The target is a DUF6878 domain-containing protein from Rhodobacterales.

Target sequence: MDLSDINTRMEQMARERKEQLKAVRTTMLGVLREAGVTQIEASYDGYGDSGNVNDVIIKPKGSKLNAEQDKRLKDFLWDVPYSLHPGFEINEGGYGEVIWDVLEDKIDVSHVARFVDTDHYDHEDV

Starting nanobody, numbered sequentially like the target: EVQLVESGGGVVQPGGSLRLSCVASRIEDGIGNMAWYRQTPGNQRDWLATITSLGLTFYADSVKGRFTVSRDNAKNTVYLQMNSLRPEDTALYYCRDVSDGYWGQGTLVTVSS

Co-folded model of the target and the binder:
């Protein structure tokens, strides 16, 4: 396989990934609207090569999904920021929030990437 | 608690291929978001690829186009197909469930003539 073939395959895989995420979003949106959900808020955090979606708030309060729907929602809420920042959980990691306006079908992501910085101290004649 | 066992490593010539497997056991709800890493002596583990629960795949620039991650949920198994191997791909390879914190023992890949 030469470089030209590799580049073509990479472009196809990226398109397929975008289409898969879009298909999941469309299906999940239908489920949320049928359940009467108007907004989803979720936080996520990754550090040390591990990460999760942690706090999922479904509005209005009392709107309910079955266990399978809940798992699929959490999986989707991870994939959204991960698609924007693949591997963000690696090393110092990152964290953020996903807000999905279900009525308008608008998803906003606020992502914070961590990095290492250093301070230098010299002590003489101690 | 979940156990992850990597296998399929070995010695291959440059340009060769290998397929690694990662089998999860003691798992109640199936495998989650799964990732592959590799490590050489004296260095940090490098992230290579992730396949999410929904089947989306992501790759580090160093392996895009050469490596392919896939999953078989019925077998609680993740695979890493490695093609066009180079001497710099020589490393100990690990898989991991991103939501857990556990590492397996790894499987060694050596690429040399």
């Amino acid at each position: 396989m030469d470089l030209s073939d590799i580049n073509t395959r990479m472009e196809q895989m990226a398109r397929e990934r975008k289409e898969q995420l879009k298909a999941v979003r469309t299906t999940m949106l239908g489920v949320l609207r049928e359940a009467g959900v108007t907004q989803i808020e979720a936080s996520y955090d990754g550090y040390g090569d591990s990460g999760n979606v942690n706090d999922v708030i479904i509005k209005p309060k009392g709107s309910k999904l079955n266990a399978e729907q809940d798992k699929r929602l959490k999986d989707f809420l991870w994939d959204v920021p991960y698609s924007l920042h693949p591997g963000f959980e690696i090393n110092e990691g990152g964290y953020g929030e996903v807000i999905w306006d279900v009525l308008e079908d608008k998803i906003d992501v606020s992502h914070v990437a961590r990095f290492v910085d250093t301070d230098h101290y010299d002590h003489e004649d101690v | 608690e979940v156990q992850l066992v990597e296998s399929g490593g070995g010695v291959v010539q440059p340009g060769g291929s290998l397929r690694l497997s990662c089998v999860a056991s003691r798992i109640e709800d199936g495998i989650g978001n799964m990732a592959w890493y590799r490590q050489t002596p004296g260095n940090q583990r490098d992230w290579l690829a992730t396949i999410t629960s929904l089947g989306l795949t992501f790759y580090a620039d160093s392996v895009k186009g050469r490596f392919t991650v896939s999953r078989d949920n019925a077998k609680n198994t993740v695979y890493l197909q490695m093609n066009s191997l180079r001497p710099e791909d020589t490393a100990l390879y690990y898989c991991r469930d991103v939501s857990d914190g556990y590492w397996g023992q790894g499987t060694l890949v050596t690429v040399s003539s």

All structures and binding effects described here are computed rather than measured.

## Variant 1: position 33

Changing the binder's asparagine 33 to phenylalanine is predicted to diminish binding sharply. In the starting template, this CDR1 residue only grazes target Trp78. The variant cannot be placed reliably, so a rigid aromatic ring may fit poorly here.

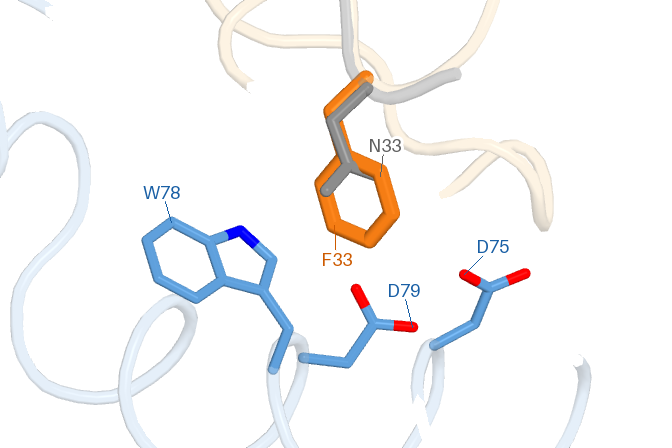
Asparagine 33 to phenylalanine, with the old side chain gray, the new one orange, and target Asp75, Trp78 and Asp79 blue. Each close-up shows one of several predicted models, with close polar atoms joined by dashes; the text goes by what most predictions agree on, which may be fewer bonds.

## Variant 2: position 54

With leucine 54 to lysine in CDR2, predicted affinity is far lower. Leu54 rests against target Val24, Asp75 and Phe76, and lysine leaves the binding mode uncertain. Despite the nearby aspartate, this partly hydrophobic patch probably accommodates a charge poorly.

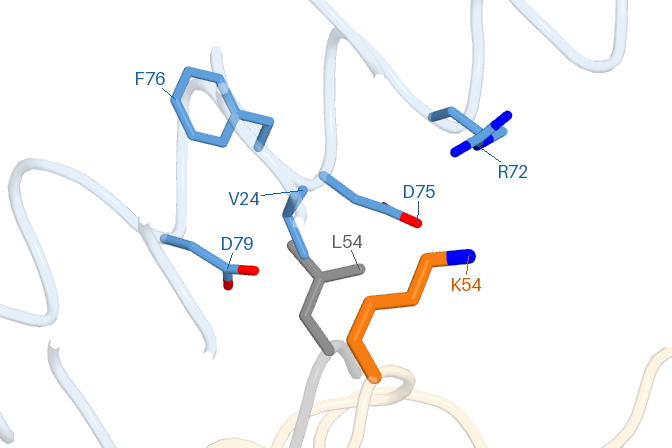
Leucine 54 to lysine, with target Val24, Arg72, Asp75, Phe76 and Asp79.

## Variant 3: position 33

Asparagine 33 to arginine gives a better predicted binder, which becomes the template. Arg33 lies against target Trp78 and hydrogen-bonds to Asn52 and the Gly51 backbone. Its length and flexibility appear to reach polar partners that asparagine misses, outweighing contacts lost by binder Trp47 and Val98.

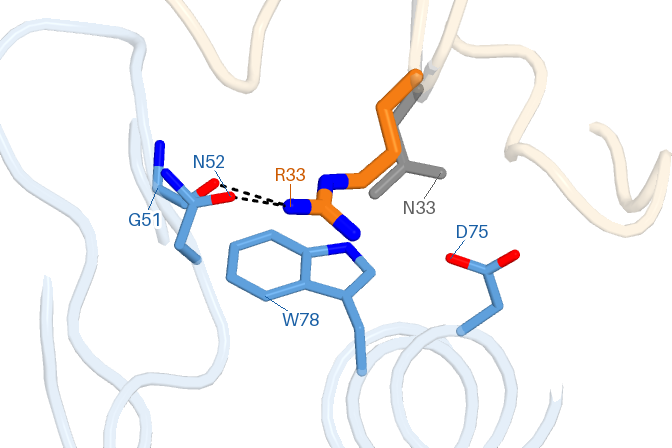
Asparagine 33 to arginine, with target Gly51, Asn52, Asp75 and Trp78.

## Variant 4: position 57

Threonine 57 to proline in CDR2 is predicted to boost binding and is carried forward. Both residues hydrogen-bond to target Arg17 through their backbone, and binder Trp47 regains contact with target Gly87. Proline may help by stiffening the backbone in a suitable shape.

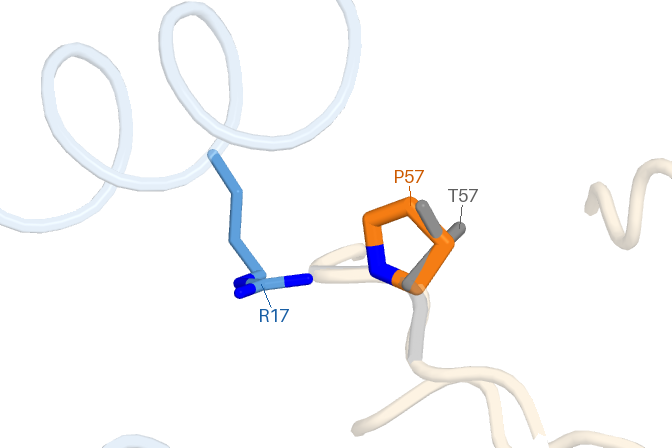
Threonine 57 to proline, with target Arg17.

## Variant 5: positions 50 and 58

Two CDR2 edits, threonine 50 to valine and phenylalanine 58 to tyrosine, together raise predicted affinity, and both enter the template. Val50 gives up threonine's hydrogen bond to target Tyr82 but still touches it. Tyr58 keeps phenylalanine's contacts with target Arg17, Tyr82, Ser83 and Pro86, while binder Pro57 settles against Arg17. Neither edit can be credited alone.

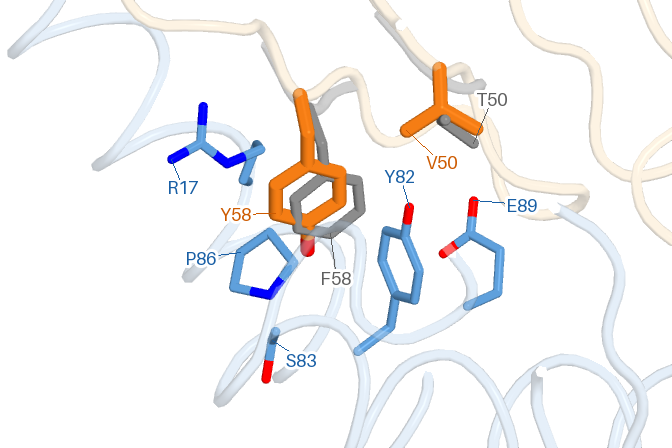
Threonine 50 to valine and phenylalanine 58 to tyrosine, with target Arg17, Tyr82, Ser83, Pro86 and Glu89.

## Variant 6: position 52

Threonine 52 to leucine makes a much poorer predicted binder. In CDR2, Thr52 sits against target Asp79 and hydrogen-bonds to it. Leucine yields no dependable complex, plausibly because it adds bulk and offers the carboxylate no hydroxyl.

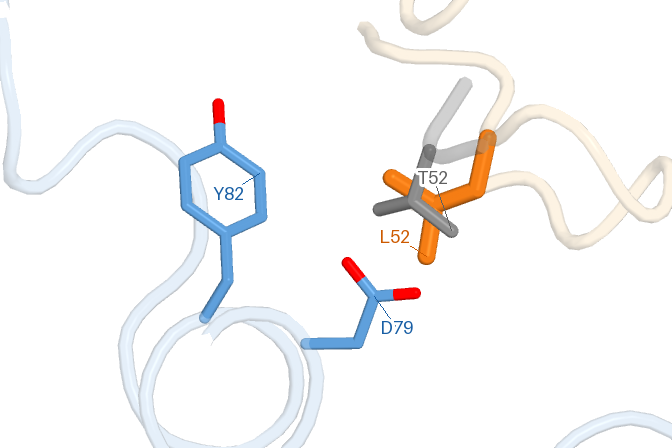
Threonine 52 to leucine, with target Asp79 and Tyr82.

## Variant 7: position 50

Predicted affinity falls steeply with valine 50 to tryptophan. Valine, like threonine before it, fits against target Tyr82, whereas this variant finds no convincing placement. The space probably suits only a small side chain.

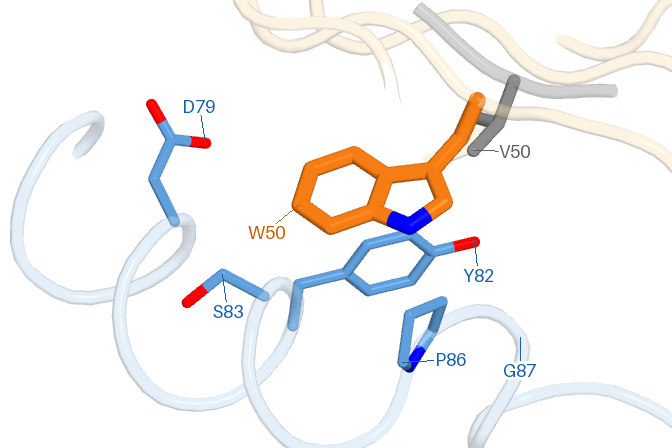
Valine 50 to tryptophan, with target Asp79, Tyr82, Ser83, Pro86 and Gly87.

## Variant 8: position 56

Leucine 56 to arginine in CDR2 is predicted to diminish binding greatly. Leu56 nestles among Arg17, Gln20 and Leu21 on a target helix, and the variant's orientation is unresolved. Arginine would replace a nonpolar contact and bring positive charge near Arg17, either of which could be costly.

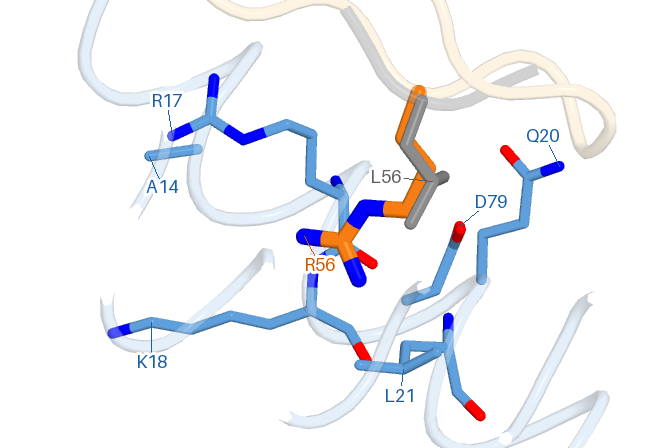
Leucine 56 to arginine, laid onto the template's pose, with target Ala14, Arg17, Lys18, Gln20, Leu21 and Asp79.

## Variant 9: position 33

Reverting arginine 33 to asparagine leaves predicted affinity far lower. Asn33 still contacts target Trp78, but the hydrogen bonds to Gly51 and Asn52 disappear. This supports the inference that arginine's value lies in its polar reach.

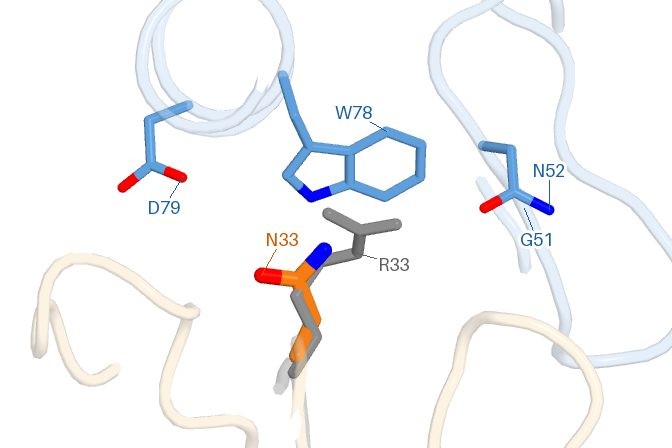
Arginine 33 to asparagine, with target Gly51, Asn52, Trp78 and Asp79.

## Variant 10: position 101

Glycine 101 to histidine in CDR3 leaves predicted binding essentially unchanged, and the template keeps glycine. Gly101 only brushes target Ser50, whereas His101 and the binder's Asp100 backbone both hydrogen-bond to it. However, binder Ser99 loses a hydrogen bond to target Asn52, so the changes may cancel.

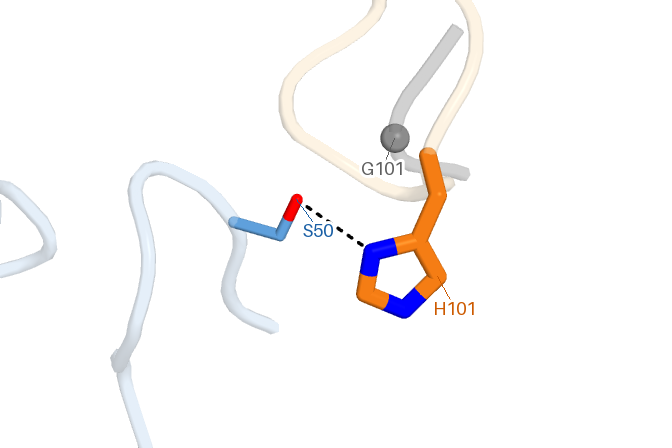
Glycine 101 to histidine, with target Ser50.

## Variant 11: positions 54 and 99

Combining leucine 54 to isoleucine with serine 99 to tryptophan produces a far poorer predicted binder. Ile54 retains contact with target Gln20, Val24 and Asp79 but loses Asp75 and Phe76, perhaps because it branches closer to the backbone. In CDR3, Trp99 touches and hydrogen-bonds to target Asn52, but lacks serine's backbone bond to it. Either edit could be responsible.

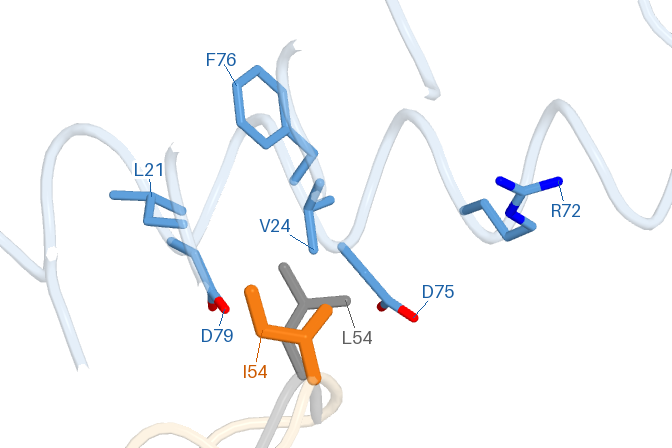
Leucine 54 to isoleucine, with target Leu21, Val24, Arg72, Asp75, Phe76 and Asp79.

## Variant 12: position 52

For threonine 52 to tryptophan, predicted affinity is much lower. As with leucine, no trustworthy arrangement emerges. Both results suggest that the space beside target Asp79 calls for a small hydrogen-bonding side chain.

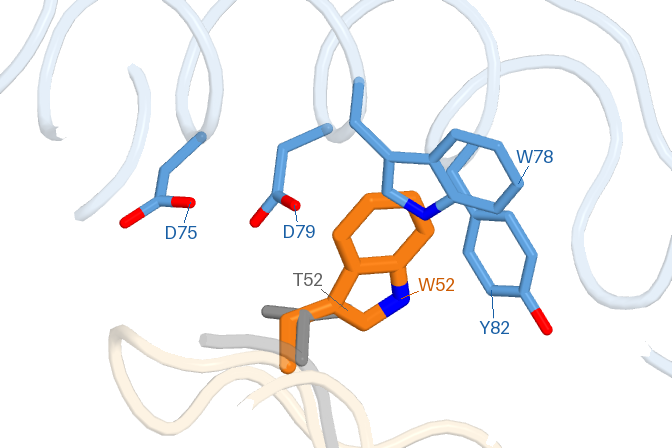
Threonine 52 to tryptophan, laid onto the template's pose, with target Asp75, Trp78, Asp79 and Tyr82.

## Variant 13: position 53

Serine 53 to glutamine in CDR2 is predicted to diminish binding severely. Ser53 touches target Asp75, while Gln53 instead hydrogen-bonds to Lys71. Binder Arg33 gains salt bridges with target Asp75 and Asp79, but Thr52 loses its hydrogen bond to Asp79. The binder's framework also loosens, with Tyr37 leaving target Asp49 and Trp47 leaving target Ile90. The longer side chain seems to shift the interface at a net cost.

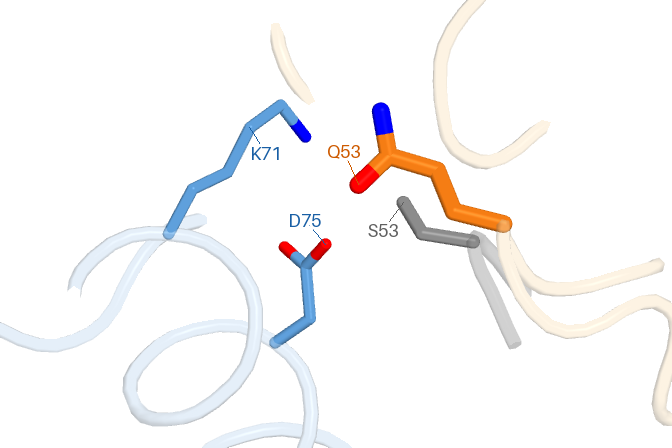
Serine 53 to glutamine, with target Lys71 and Asp75.

## Variant 14: position 58

A much poorer predicted binder results from tyrosine 58 to leucine. Tyrosine, like the original phenylalanine, spans target Arg17, Tyr82, Ser83 and Pro86. With leucine the complex is poorly defined, suggesting that this broad patch needs an aromatic face.

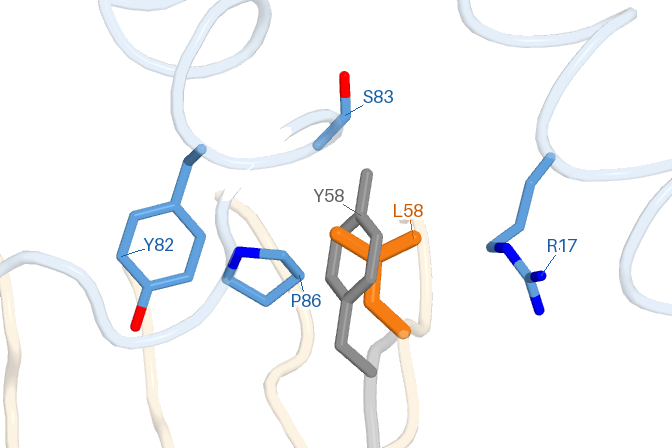
Tyrosine 58 to leucine, with target Arg17, Tyr82, Ser83 and Pro86.

## Variant 15: position 55

Predicted affinity is about the same with glycine 55 to serine, so the template stands. Both residues only skim target Gln20, and the added hydroxyl apparently finds little to do at this edge of CDR2.

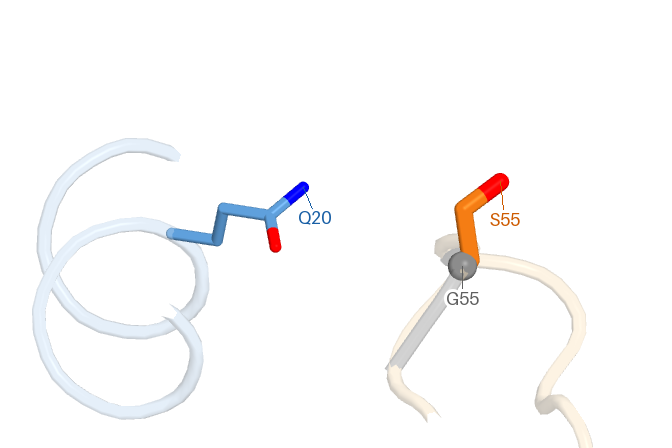
Glycine 55 to serine, with target Gln20.

## Variant 16: positions 33 and 50

Pairing arginine 33 to asparagine with valine 50 to threonine lowers predicted affinity. Asn33 again misses target Gly51 and Asn52, while Thr50 restores its hydrogen bond to Tyr82 and binder Tyr58 gains one to Asp79. The decline is milder than with Asn33 alone, so threonine may partly compensate. Valine is therefore not necessarily preferable in every context.

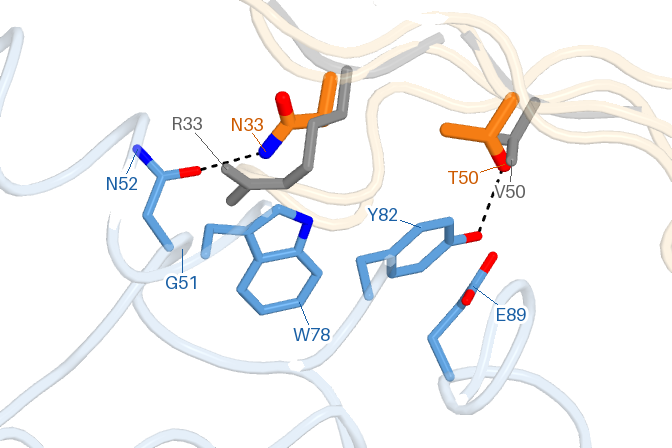
Arginine 33 to asparagine and valine 50 to threonine, with target Gly51, Asn52, Trp78, Tyr82 and Glu89.

## Variant 17: positions 55 and 56

Together, glycine 55 to leucine and leucine 56 to phenylalanine are predicted to diminish binding. Leu55 makes no lasting target contact, while Phe56 keeps leucine's partners and adds target Asp79. Nearby, binder Leu54 loses target Val24 and its backbone bond to Gln20, and Pro57 no longer rests against target Arg17. Added bulk may displace the loop, though the two edits cannot be separated.

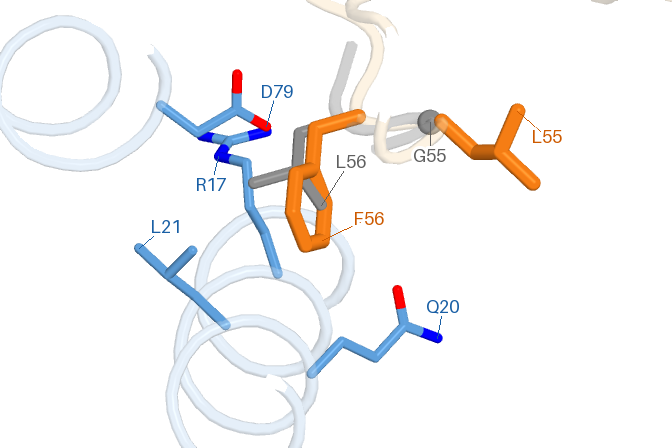
Glycine 55 to leucine and leucine 56 to phenylalanine, with target Arg17, Gln20, Leu21 and Asp79.

## What the predictions favor

The best design is variant 5, which carries Arg33, Val50, Pro57 and Tyr58 and has far higher predicted affinity than the starting nanobody.

Final sequence: EVQLVESGGGVVQPGGSLRLSCVASRIEDGIGRMAWYRQTPGNQRDWLAVITSLGLPYYADSVKGRFTVSRDNAKNTVYLQMNSLRPEDTALYYCRDVSDGYWGQGTLVTVSS

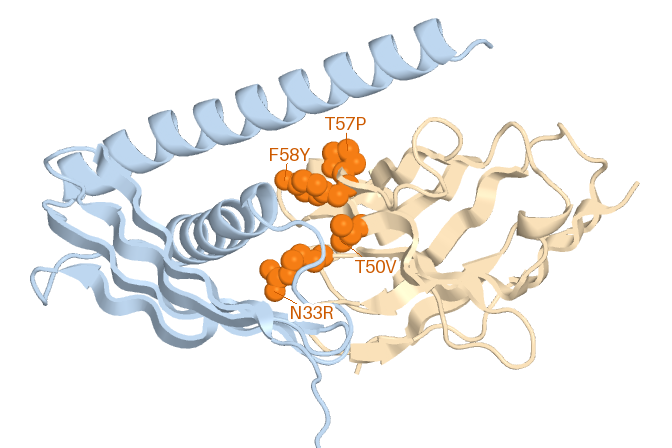
The final complex, with the target pale blue, the binder pale orange and side chains that differ from the start as orange spheres.

Against the target's helices, the predictions favor a closely fitted CDR2: leucines at 54 and 56 near target Val24 and Leu21, proline at 57 beside Arg17, and an aromatic ring at 58 across Tyr82 and Pro86. Small side chains suit the rest, with valine or threonine at 50, threonine at 52 to bond with target Asp79, and serine at 53.

At the target's Gly48 to Asn52 segment, the predictions favor hydrogen bonding, above all from the binder's long Arg33. Binder Arg96, Val98 and Ser99 also bond to this segment, and framework Tyr37 and Trp47 add contacts, though none was tested individually.

The edits to avoid are phenylalanine or a return to asparagine at 33, added bulk at 50, 52 or 53, positive charge at 54 or 56, and loss of the ring at 58. New contacts bring no predicted benefit in the variants where they displace established ones.